# Editing a nanobody against a DUF6894 domain-containing protein

The target is a DUF6894 domain-containing protein from Hyphomicrobiales.

Target sequence: MTHYFIDTFDGMLDVRDGIGAEFASYDRACAEARRAVRDMIRDYTDDGGSRPISVSVRNRDGKTVYALRLDLSESFDRDD

Starting nanobody, numbered sequentially along the chain: QVQLQESGGGLVQAGGSLRLSCAASGQIDDDYYMGWFRQAPGKEREFVALISWDGGVTYYADSVQGRFTISRDNAETTVYLQMNSLKPEDTAVYYCAAGRHFFYYEPEYFDYWGQGTQVTVSS

Here is the predicted structure of the unmutated complex.
């Protein structure tokens, strides 16, 4: 088990993980970070523009060892 | 429908140990985490520990780190909280909970709750 911290940005709220968790492996920590992005997409509120969603994994030394950024954008051609 | 039932609470002297159990009935998705919150009189419910479905991820509040151990059985239907080196400030009602998102330690992100079991640690 290895301790990692998972920080998130859902496009509005930046959350720094102060507690962290024990993960069976680095790959498992990255998988959970990707799952967090999936969950943030499910809760996404469209405000009519590009709004990045991101996650990062930090180790005990405070070093970022994995990061994922999703850029979501929409375009509208109103039919009125 | 998911139901959670806690057991193992009681009265114990400071420095002692207790083991709480939480049995789940019904189907919980493998995306769910199970764990423990506690609420002392006059305080808000606070996070204690959390474990993933497969046991590959565990979380602990700073106040219990190194003293409490969360685990689950091989059938993955029961979650345990082994509480060692108990202190009077550990006195609370302990609630089993299940929720989808491991980044949020807030009670509002948990879908299922047990009824609670009292833990009392005397000095």
């Amino acid at each position: 088990m290895t301790h990692y911290f998972i920080d998130t940005f859902d496009g509005m709220l930046d959350v720094r993980d102060g507690i962290g968790a024990e993960f069976a492996s680095y790959d498992r920590a990255c998988a959970e970070a990707r799952r967090a992005v999936r969950d943030m997409i499910r809760d996404y509120t469209d405000d009519g523009g590009s709004r990045p969603i991101s996650v990062s994994v930090r180790n005990r030394d405070g070093k970022t060892v994995y990061a994922l950024r999703l850029d979501l954008s929409e375009s509208f051609d109103r039919d009125d | 429908q998911v139901q959670l039932q806690e057991s193992g609470g009681g009265l114990v002297q400071a420095g002692g140990s207790l083991r709480l159990s939480c049995a789940a009935s019904g189907q919980i998705d493998d995306d769910y985490y199970m764990g423990w919150f506690r609420q002392a009189p006059g305080k808000e419910r606070e996070f204690v520990a959390l474990i993933s479905w497969d046991g590959g991820v565990t979380y602990y509040a700073d106040s219990v780190q190194g003293r409490f151990t969360i685990s689950r059985d091989n059938a993955e239907t029961t979650v345990y909280l082994q509480m060692n080196s108990l202190k009077p400030e550990d006195t609370a009602v302990y609630y089993c909970a299940a929720g989808r998102h491991f980044f949020y330690y807030e009670p509002e992100y948990f879908d299922y709750w047990g009824q609670g079991t009292q833990v009392t640690v005397s000095s």

Every structure and every effect on binding described here is computed rather than measured.

## Round 1: G56Q

The nanobody's Gly56, in CDR2, makes a backbone-to-backbone hydrogen bond with the target's Ala24. Is the G56Q variant worse at binding than the starting design?

Prediction: No, it is better. Gln56 keeps the hydrogen bond and rests against target Ala24 and Arg28, although nanobody Val57 loses touch with target Glu32. The side chain probably fills space that glycine leaves empty. This variant becomes the parent, the best design so far and the base for further edits.

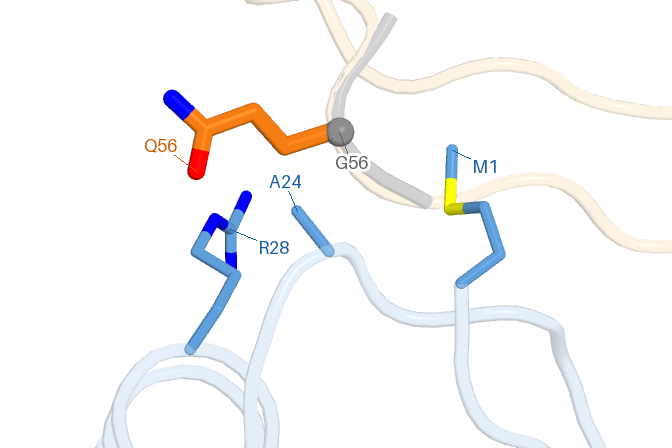
G56Q beside Met1, Ala24 and Arg28, with the old side chain in gray, the new one in orange and target residues in blue. Throughout, dashed lines are the polar contacts of just the one model drawn; some don't hold up in repeat predictions, and the text doesn't count them.

## Round 2: D54N

Asp54, also in CDR2, forms a salt bridge with the target's Arg28. Does binding get better or worse with D54N?

Prediction: Much worse, most likely. The variant cannot be placed on the target with any confidence. Asparagine is about the size of aspartate but neutral, which suggests that the negative charge facing Arg28 is what matters. Asp54 stays.

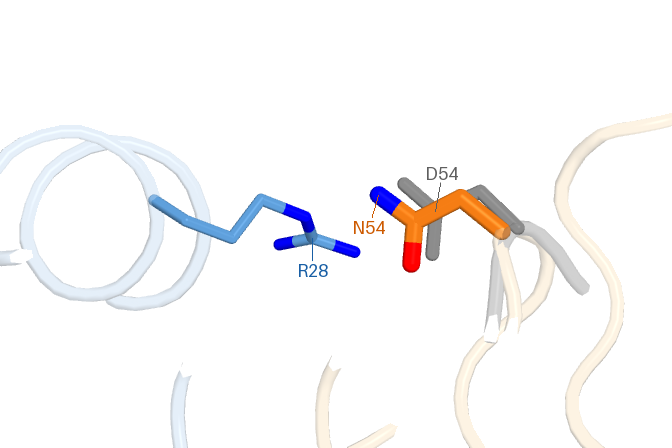
D54N near target Arg28, with the variant laid onto the parent's pose.

## Round 3: Y32P and G55S

Tyr32 in CDR1 has no consistent contact with the target, and Gly55 in CDR2 only grazes the target's Met1. Do Y32P and G55S together improve recognition?

Prediction: No, recognition is essentially unaffected. Pro32 and Ser55 are as marginal as the residues they replace. Nanobody Trp53 and the backbone of Arg100 pick up contacts with target Arg35, to no evident benefit. Neither edit is kept.

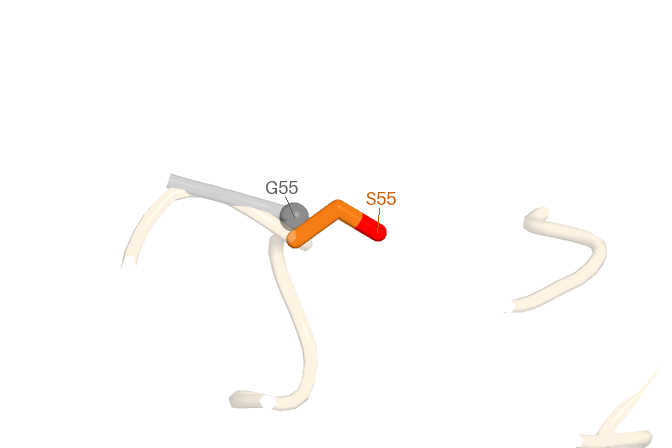
G55S, with no target residue close enough to be drawn.

## Round 4: Q56E

The parent's Gln56 bonds to target Ala24 through its backbone and lies against both Ala24 and Arg28. Is Q56E expected to strengthen or weaken binding?

Prediction: Neither; binding stays about the same. Glu56 retains these contacts and adds a salt bridge to Arg28. That arginine already has a partner in nanobody Asp54, so a second acid may offer little. Filling position 56 seems to count for more than charging it, and Gln56 remains.

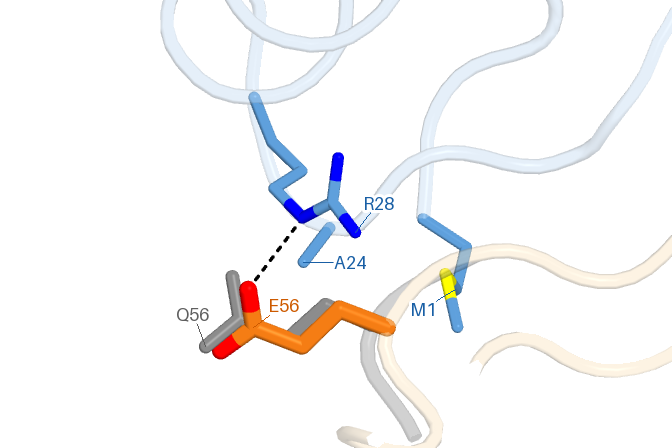
Q56E with target Met1, Ala24 and Arg28.

## Round 5: F102T

In the current parent, Phe102 of CDR3 makes no steady contact with the target. How does F102T look for binding?

Prediction: Unremarkable, with binding about unchanged. Thr102 forms a hydrogen bond to target Glu32. Such a bond can be worth little when both partners must give up water to make it. The aromatic ring appears dispensable here, but the edit is not carried forward.

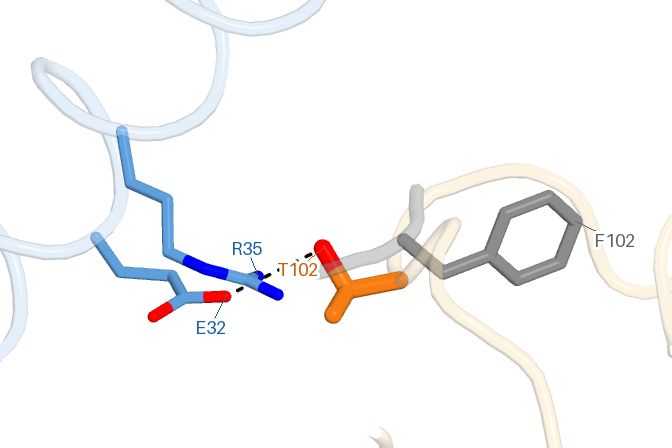
F102T with target Glu32 and Arg35.

## Round 6: T58K

Thr58 in CDR2 pairs its backbone with that of Glu22, on a strand of the target. Does the T58K variant bind worse than the parent?

Prediction: No, it binds better. Lys58 preserves the backbone hydrogen bond and also reaches the target's Met1. Lysine has a long hydrocarbon stem, and laying it against methionine plausibly explains the gain. T58K joins G56Q in the parent.

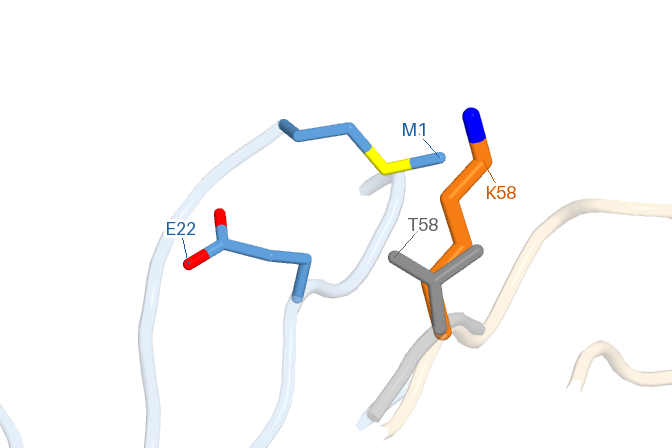
T58K with target Met1 and Glu22.

## Round 7: G55F and K58R

The nanobody's Gly55 just brushes target Met1, while Lys58 leans on Met1 and keeps the backbone bond to Glu22. Is binding better or worse with G55F and K58R together?

Prediction: Far worse, most likely. The contacts do not show why: Phe55 still hardly meets Met1, and Arg58 touches what lysine did. A bulky residue in place of glycine could strain the loop, but neither edit is tested alone, so the blame cannot be assigned. Both are dropped.

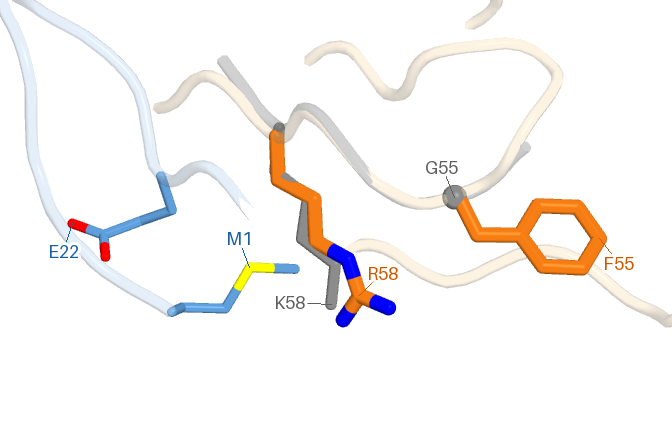
G55F and K58R with target Met1 and Glu22.

## Round 8: H101S and F102T

In CDR3, His101 lightly touches target Asp39 and Asp43, and Phe102 now sits against Glu32 and Ala36 on the target's helix. Do H101S and F102T together improve recognition?

Prediction: Yes, by a large margin. Ser101 only skims target Arg35 and Asp39, but Thr102 nestles against Arg35 and Ala36 and hydrogen-bonds to Asp39 through both backbone and side chain. Elsewhere, nanobody Asp31 gains a salt bridge to Arg35, Tyr33 a hydrogen bond to Arg28, and Val57 its former contact with Glu32.

Two smaller residues may let the loop settle closer to the helix. F102T alone changed little in an earlier parent, and H101S is untested alone, so the credit belongs to the pair. Both enter the parent.

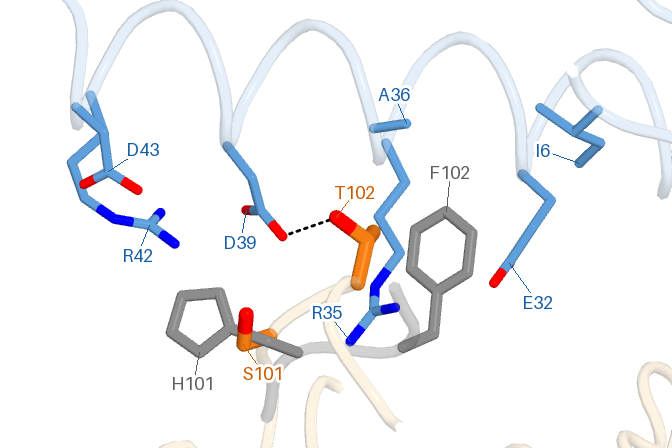
H101S and F102T among target residues including Glu32, Arg35, Ala36 and Asp39.

## Round 9: Y33R

Tyr33 in CDR1 hydrogen-bonds to target Arg28 and Glu32 and presses against Glu32 and Arg35. Should Y33R strengthen or weaken binding?

Prediction: It should weaken it. Arg33 finds no stable partner, and nanobody Val57 and Tyr59 both lose their packing with Glu32, among other shifts. Arginine could in principle pair with that glutamate, but the site also holds two target arginines, which probably suit a neutral ring better. Tyr33 stays.

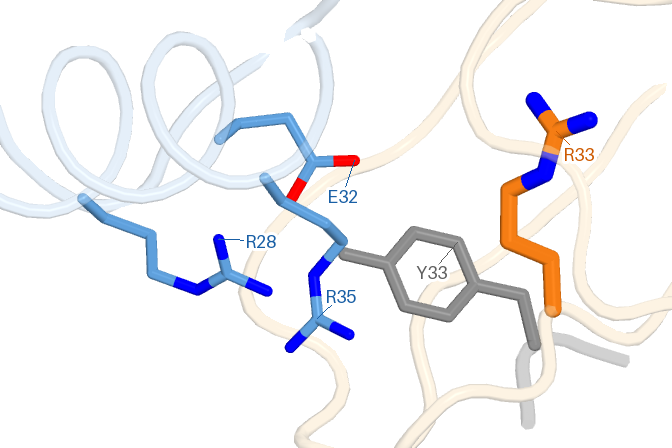
Y33R with target Arg28, Glu32 and Arg35.

## Round 10: D31K

Asp31 in CDR1 forms salt bridges with target Arg35 and Arg38, plus a backbone hydrogen bond to Arg35. What is the outlook for D31K?

Prediction: Poor; binding deteriorates. Lys31 keeps only the backbone bond. Nanobody Tyr33 also loses its bond to Arg28, and Thr102 its packing with Arg35 and Ala36. Putting a positive charge beside two arginines likely turns attraction into repulsion, so Asp31 is retained.

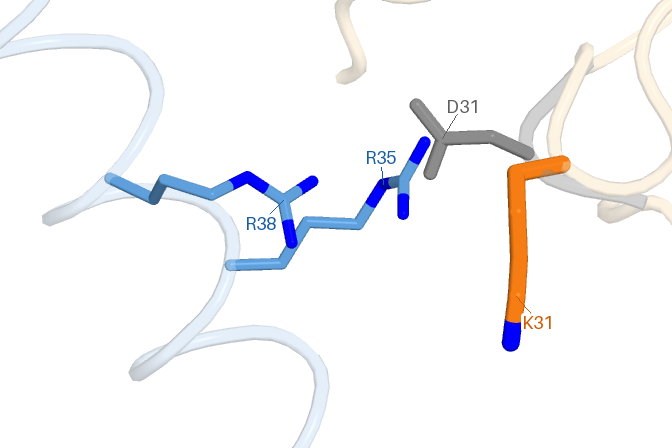
D31K with target Arg35 and Arg38.

## Round 11: K58L

The parent's Lys58 lies along target Met1 and shares a backbone hydrogen bond with Glu22. Is the K58L variant a worse binder?

Prediction: No, it is about equivalent. Leu58 holds the same bond and fits against both Met1 and Glu22. Since an uncharged residue does as well, lysine's advantage over threonine probably comes from nonpolar contact rather than charge. The parent keeps Lys58.

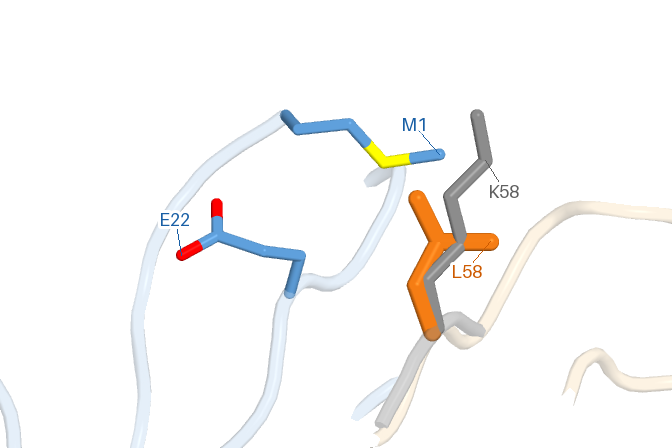
K58L with target Met1 and Glu22.

## Round 12: S52T

Ser52 in CDR2 makes only a glancing contact with target Arg28. Can you tell whether binding to the target gets worse or better with the S52T variant?

Prediction: Worse, most likely. Thr52 grazes Arg28 and Glu32, while its neighbors rearrange: Tyr33 trades its hydrogen bond to Arg28 for one to Arg35, and Val57 and Tyr59 lose their packing with Glu32. The extra methyl group may crowd this cluster, so even a residue with little direct contact can matter. Ser52 stays.

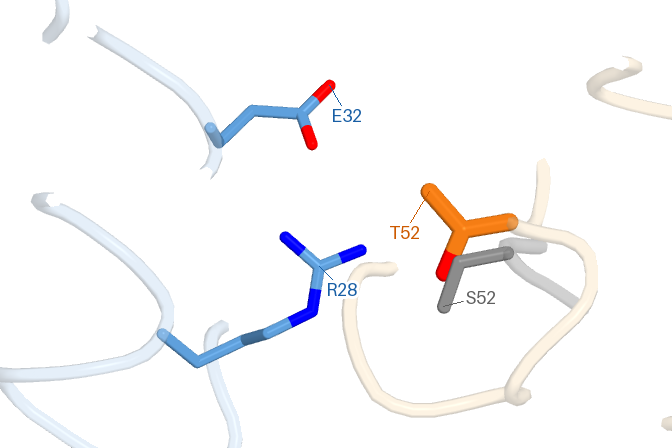
S52T with target Arg28 and Glu32.

## Round 13: Y33W

The nanobody's Tyr33 hydrogen-bonds to target Arg28 and Glu32, and its ring meets Glu32 and Arg35. Does Y33W improve recognition?

Prediction: No, recognition worsens sharply. Trp33 contacts only Glu32, and nanobody Asp31 loses both salt bridges. New contacts from Tyr59 to target Gly20 and from Phe103 to target Ile6 do not compensate. Tryptophan is larger and lacks the hydroxyl, so the site seems to need tyrosine's particular shape and bonding. The edit is discarded.

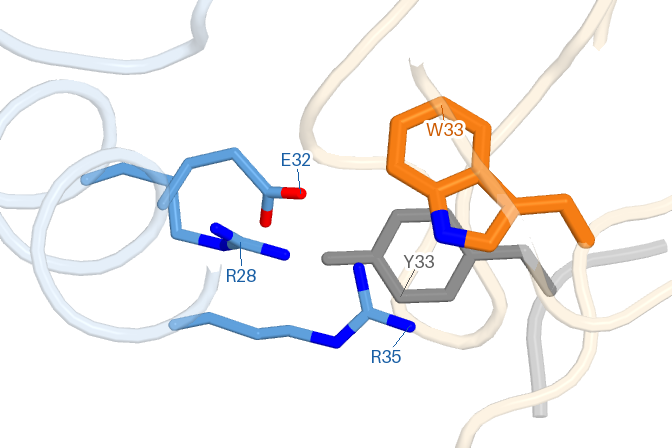
Y33W with target Arg28, Glu32 and Arg35.

## Round 14: Y59P

Tyr59 in CDR2 rests against target Ala21 and Glu32 and hydrogen-bonds to the latter. Is Y59P likely to strengthen or weaken binding?

Prediction: It weakens it greatly. No reliable bound arrangement emerges. Proline removes the ring and hydroxyl, and it may also distort the backbone next to Lys58, where the nanobody pairs with the target's strand. The parent is unchanged.

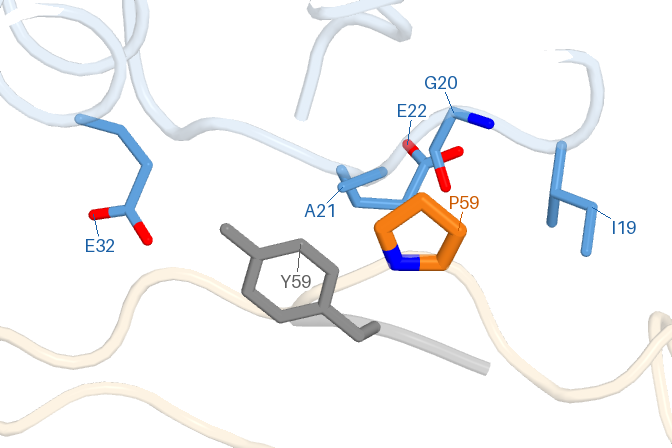
Y59P laid onto the parent's pose, near target Ile19, Gly20, Ala21, Glu22 and Glu32.

## Round 15: Y59R

The same Tyr59 spans Ala21 on the target's strand and Glu32 on its helix. How does binding fare with Y59R?

Prediction: Poorly; binding declines. Arg59 forms a salt bridge with target Asp17 and runs along Ile19, Gly20 and Ala21, but leaves Glu32. Nanobody Tyr33 loses its bond to Arg28 and its packing with Glu32 and Arg35. The new salt bridge apparently cannot repay these losses at the helix, and Tyr59 stays.

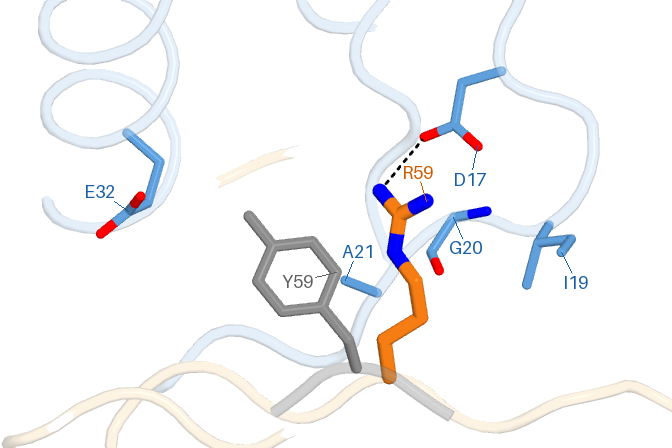
Y59R with target Asp17, Ile19, Gly20, Ala21 and Glu32.

## Round 16: K58G

Lys58 offers its side chain to target Met1 and its backbone to Glu22. Does the K58G variant bind worse than the parent?

Prediction: Yes, much worse. Its position on the target becomes uncertain. Glycine can still make backbone hydrogen bonds, but it has no side chain to reach Met1, and its flexibility may loosen the strand pairing. Lys58 is kept.

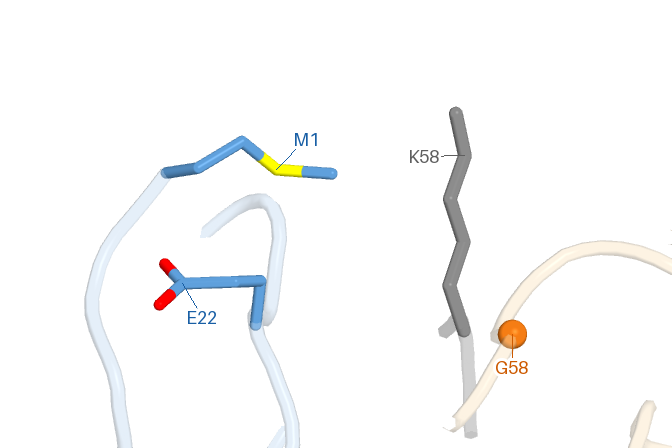
K58G with target Met1 and Glu22.

## Round 17: S52T and R100K

Ser52 in CDR2 lightly touches target Arg28, and Arg100 in CDR3 hydrogen-bonds to target Arg35 through its backbone. With S52T and R100K together, does binding get worse or better?

Prediction: Far worse, most likely. Thr52 skims Arg28 and Glu32, and Lys100 keeps the backbone bond, but nanobody Asp31 loses both salt bridges and Tyr33 its bond to Arg28. S52T alone causes a smaller decline, hinting that R100K adds to the damage, though it is not tested separately. Neither is kept.

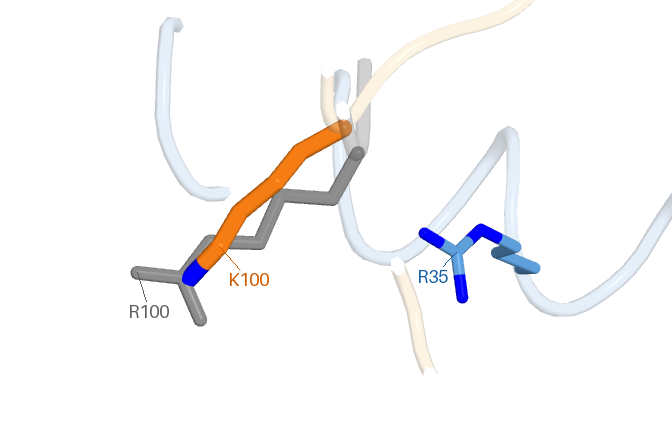
R100K with target Arg35.

## What this target wants from a binder

The best design overall comes from round 8 and carries G56Q, T58K, H101S and F102T. It has a confidently modelled interface and is predicted to bind far better than the starting nanobody.

Final sequence: QVQLQESGGGLVQAGGSLRLSCAASGQIDDDYYMGWFRQAPGKEREFVALISWDGQVKYYADSVQGRFTISRDNAETTVYLQMNSLKPEDTAVYYCAAGRSTFYYEPEYFDYWGQGTQVTVSS

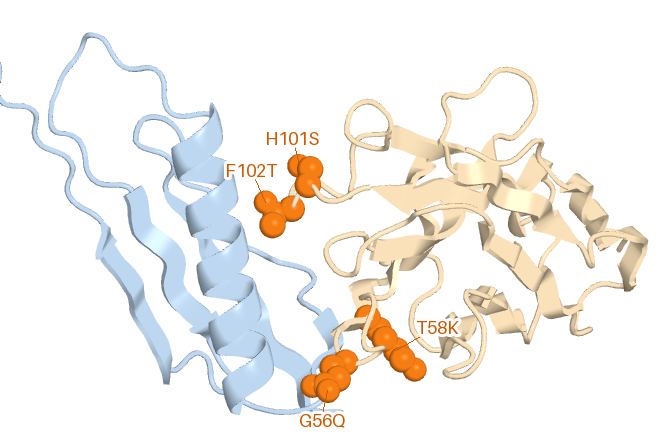
The final complex, with the target in pale blue, the nanobody in pale orange and the side chains that differ from the start as orange spheres.

Along the target's helix, the predictions favor acids facing the arginines: nanobody Asp54 for Arg28, and Asp31 for Arg35 and Arg38. They favor tyrosines at nanobody positions 33 and 59, both engaging target Glu32, with Val57 alongside. In CDR3 they favor the small, polar pair Ser101 and Thr102, with the threonine bonded to target Asp39.

Around the target's strand, they favor backbone hydrogen bonds from nanobody positions 56 and 58 to Ala24 and Glu22, supported by side chains with some reach. Glutamine or glutamate serves at 56, and lysine or leucine at 58, next to target Met1.

The predictions disfavor neutralizing Asp54, reversing the charge of Asp31, enlarging Ser52 to threonine and putting glycine at 58. They also go against arginine or tryptophan at 33, arginine or proline at 59, and the pairs G55F with K58R and S52T with R100K. Neither newly introduced salt bridge, from position 56 or 59, improves predicted binding, so close fit that preserves the existing charge pairs looks like the better guide.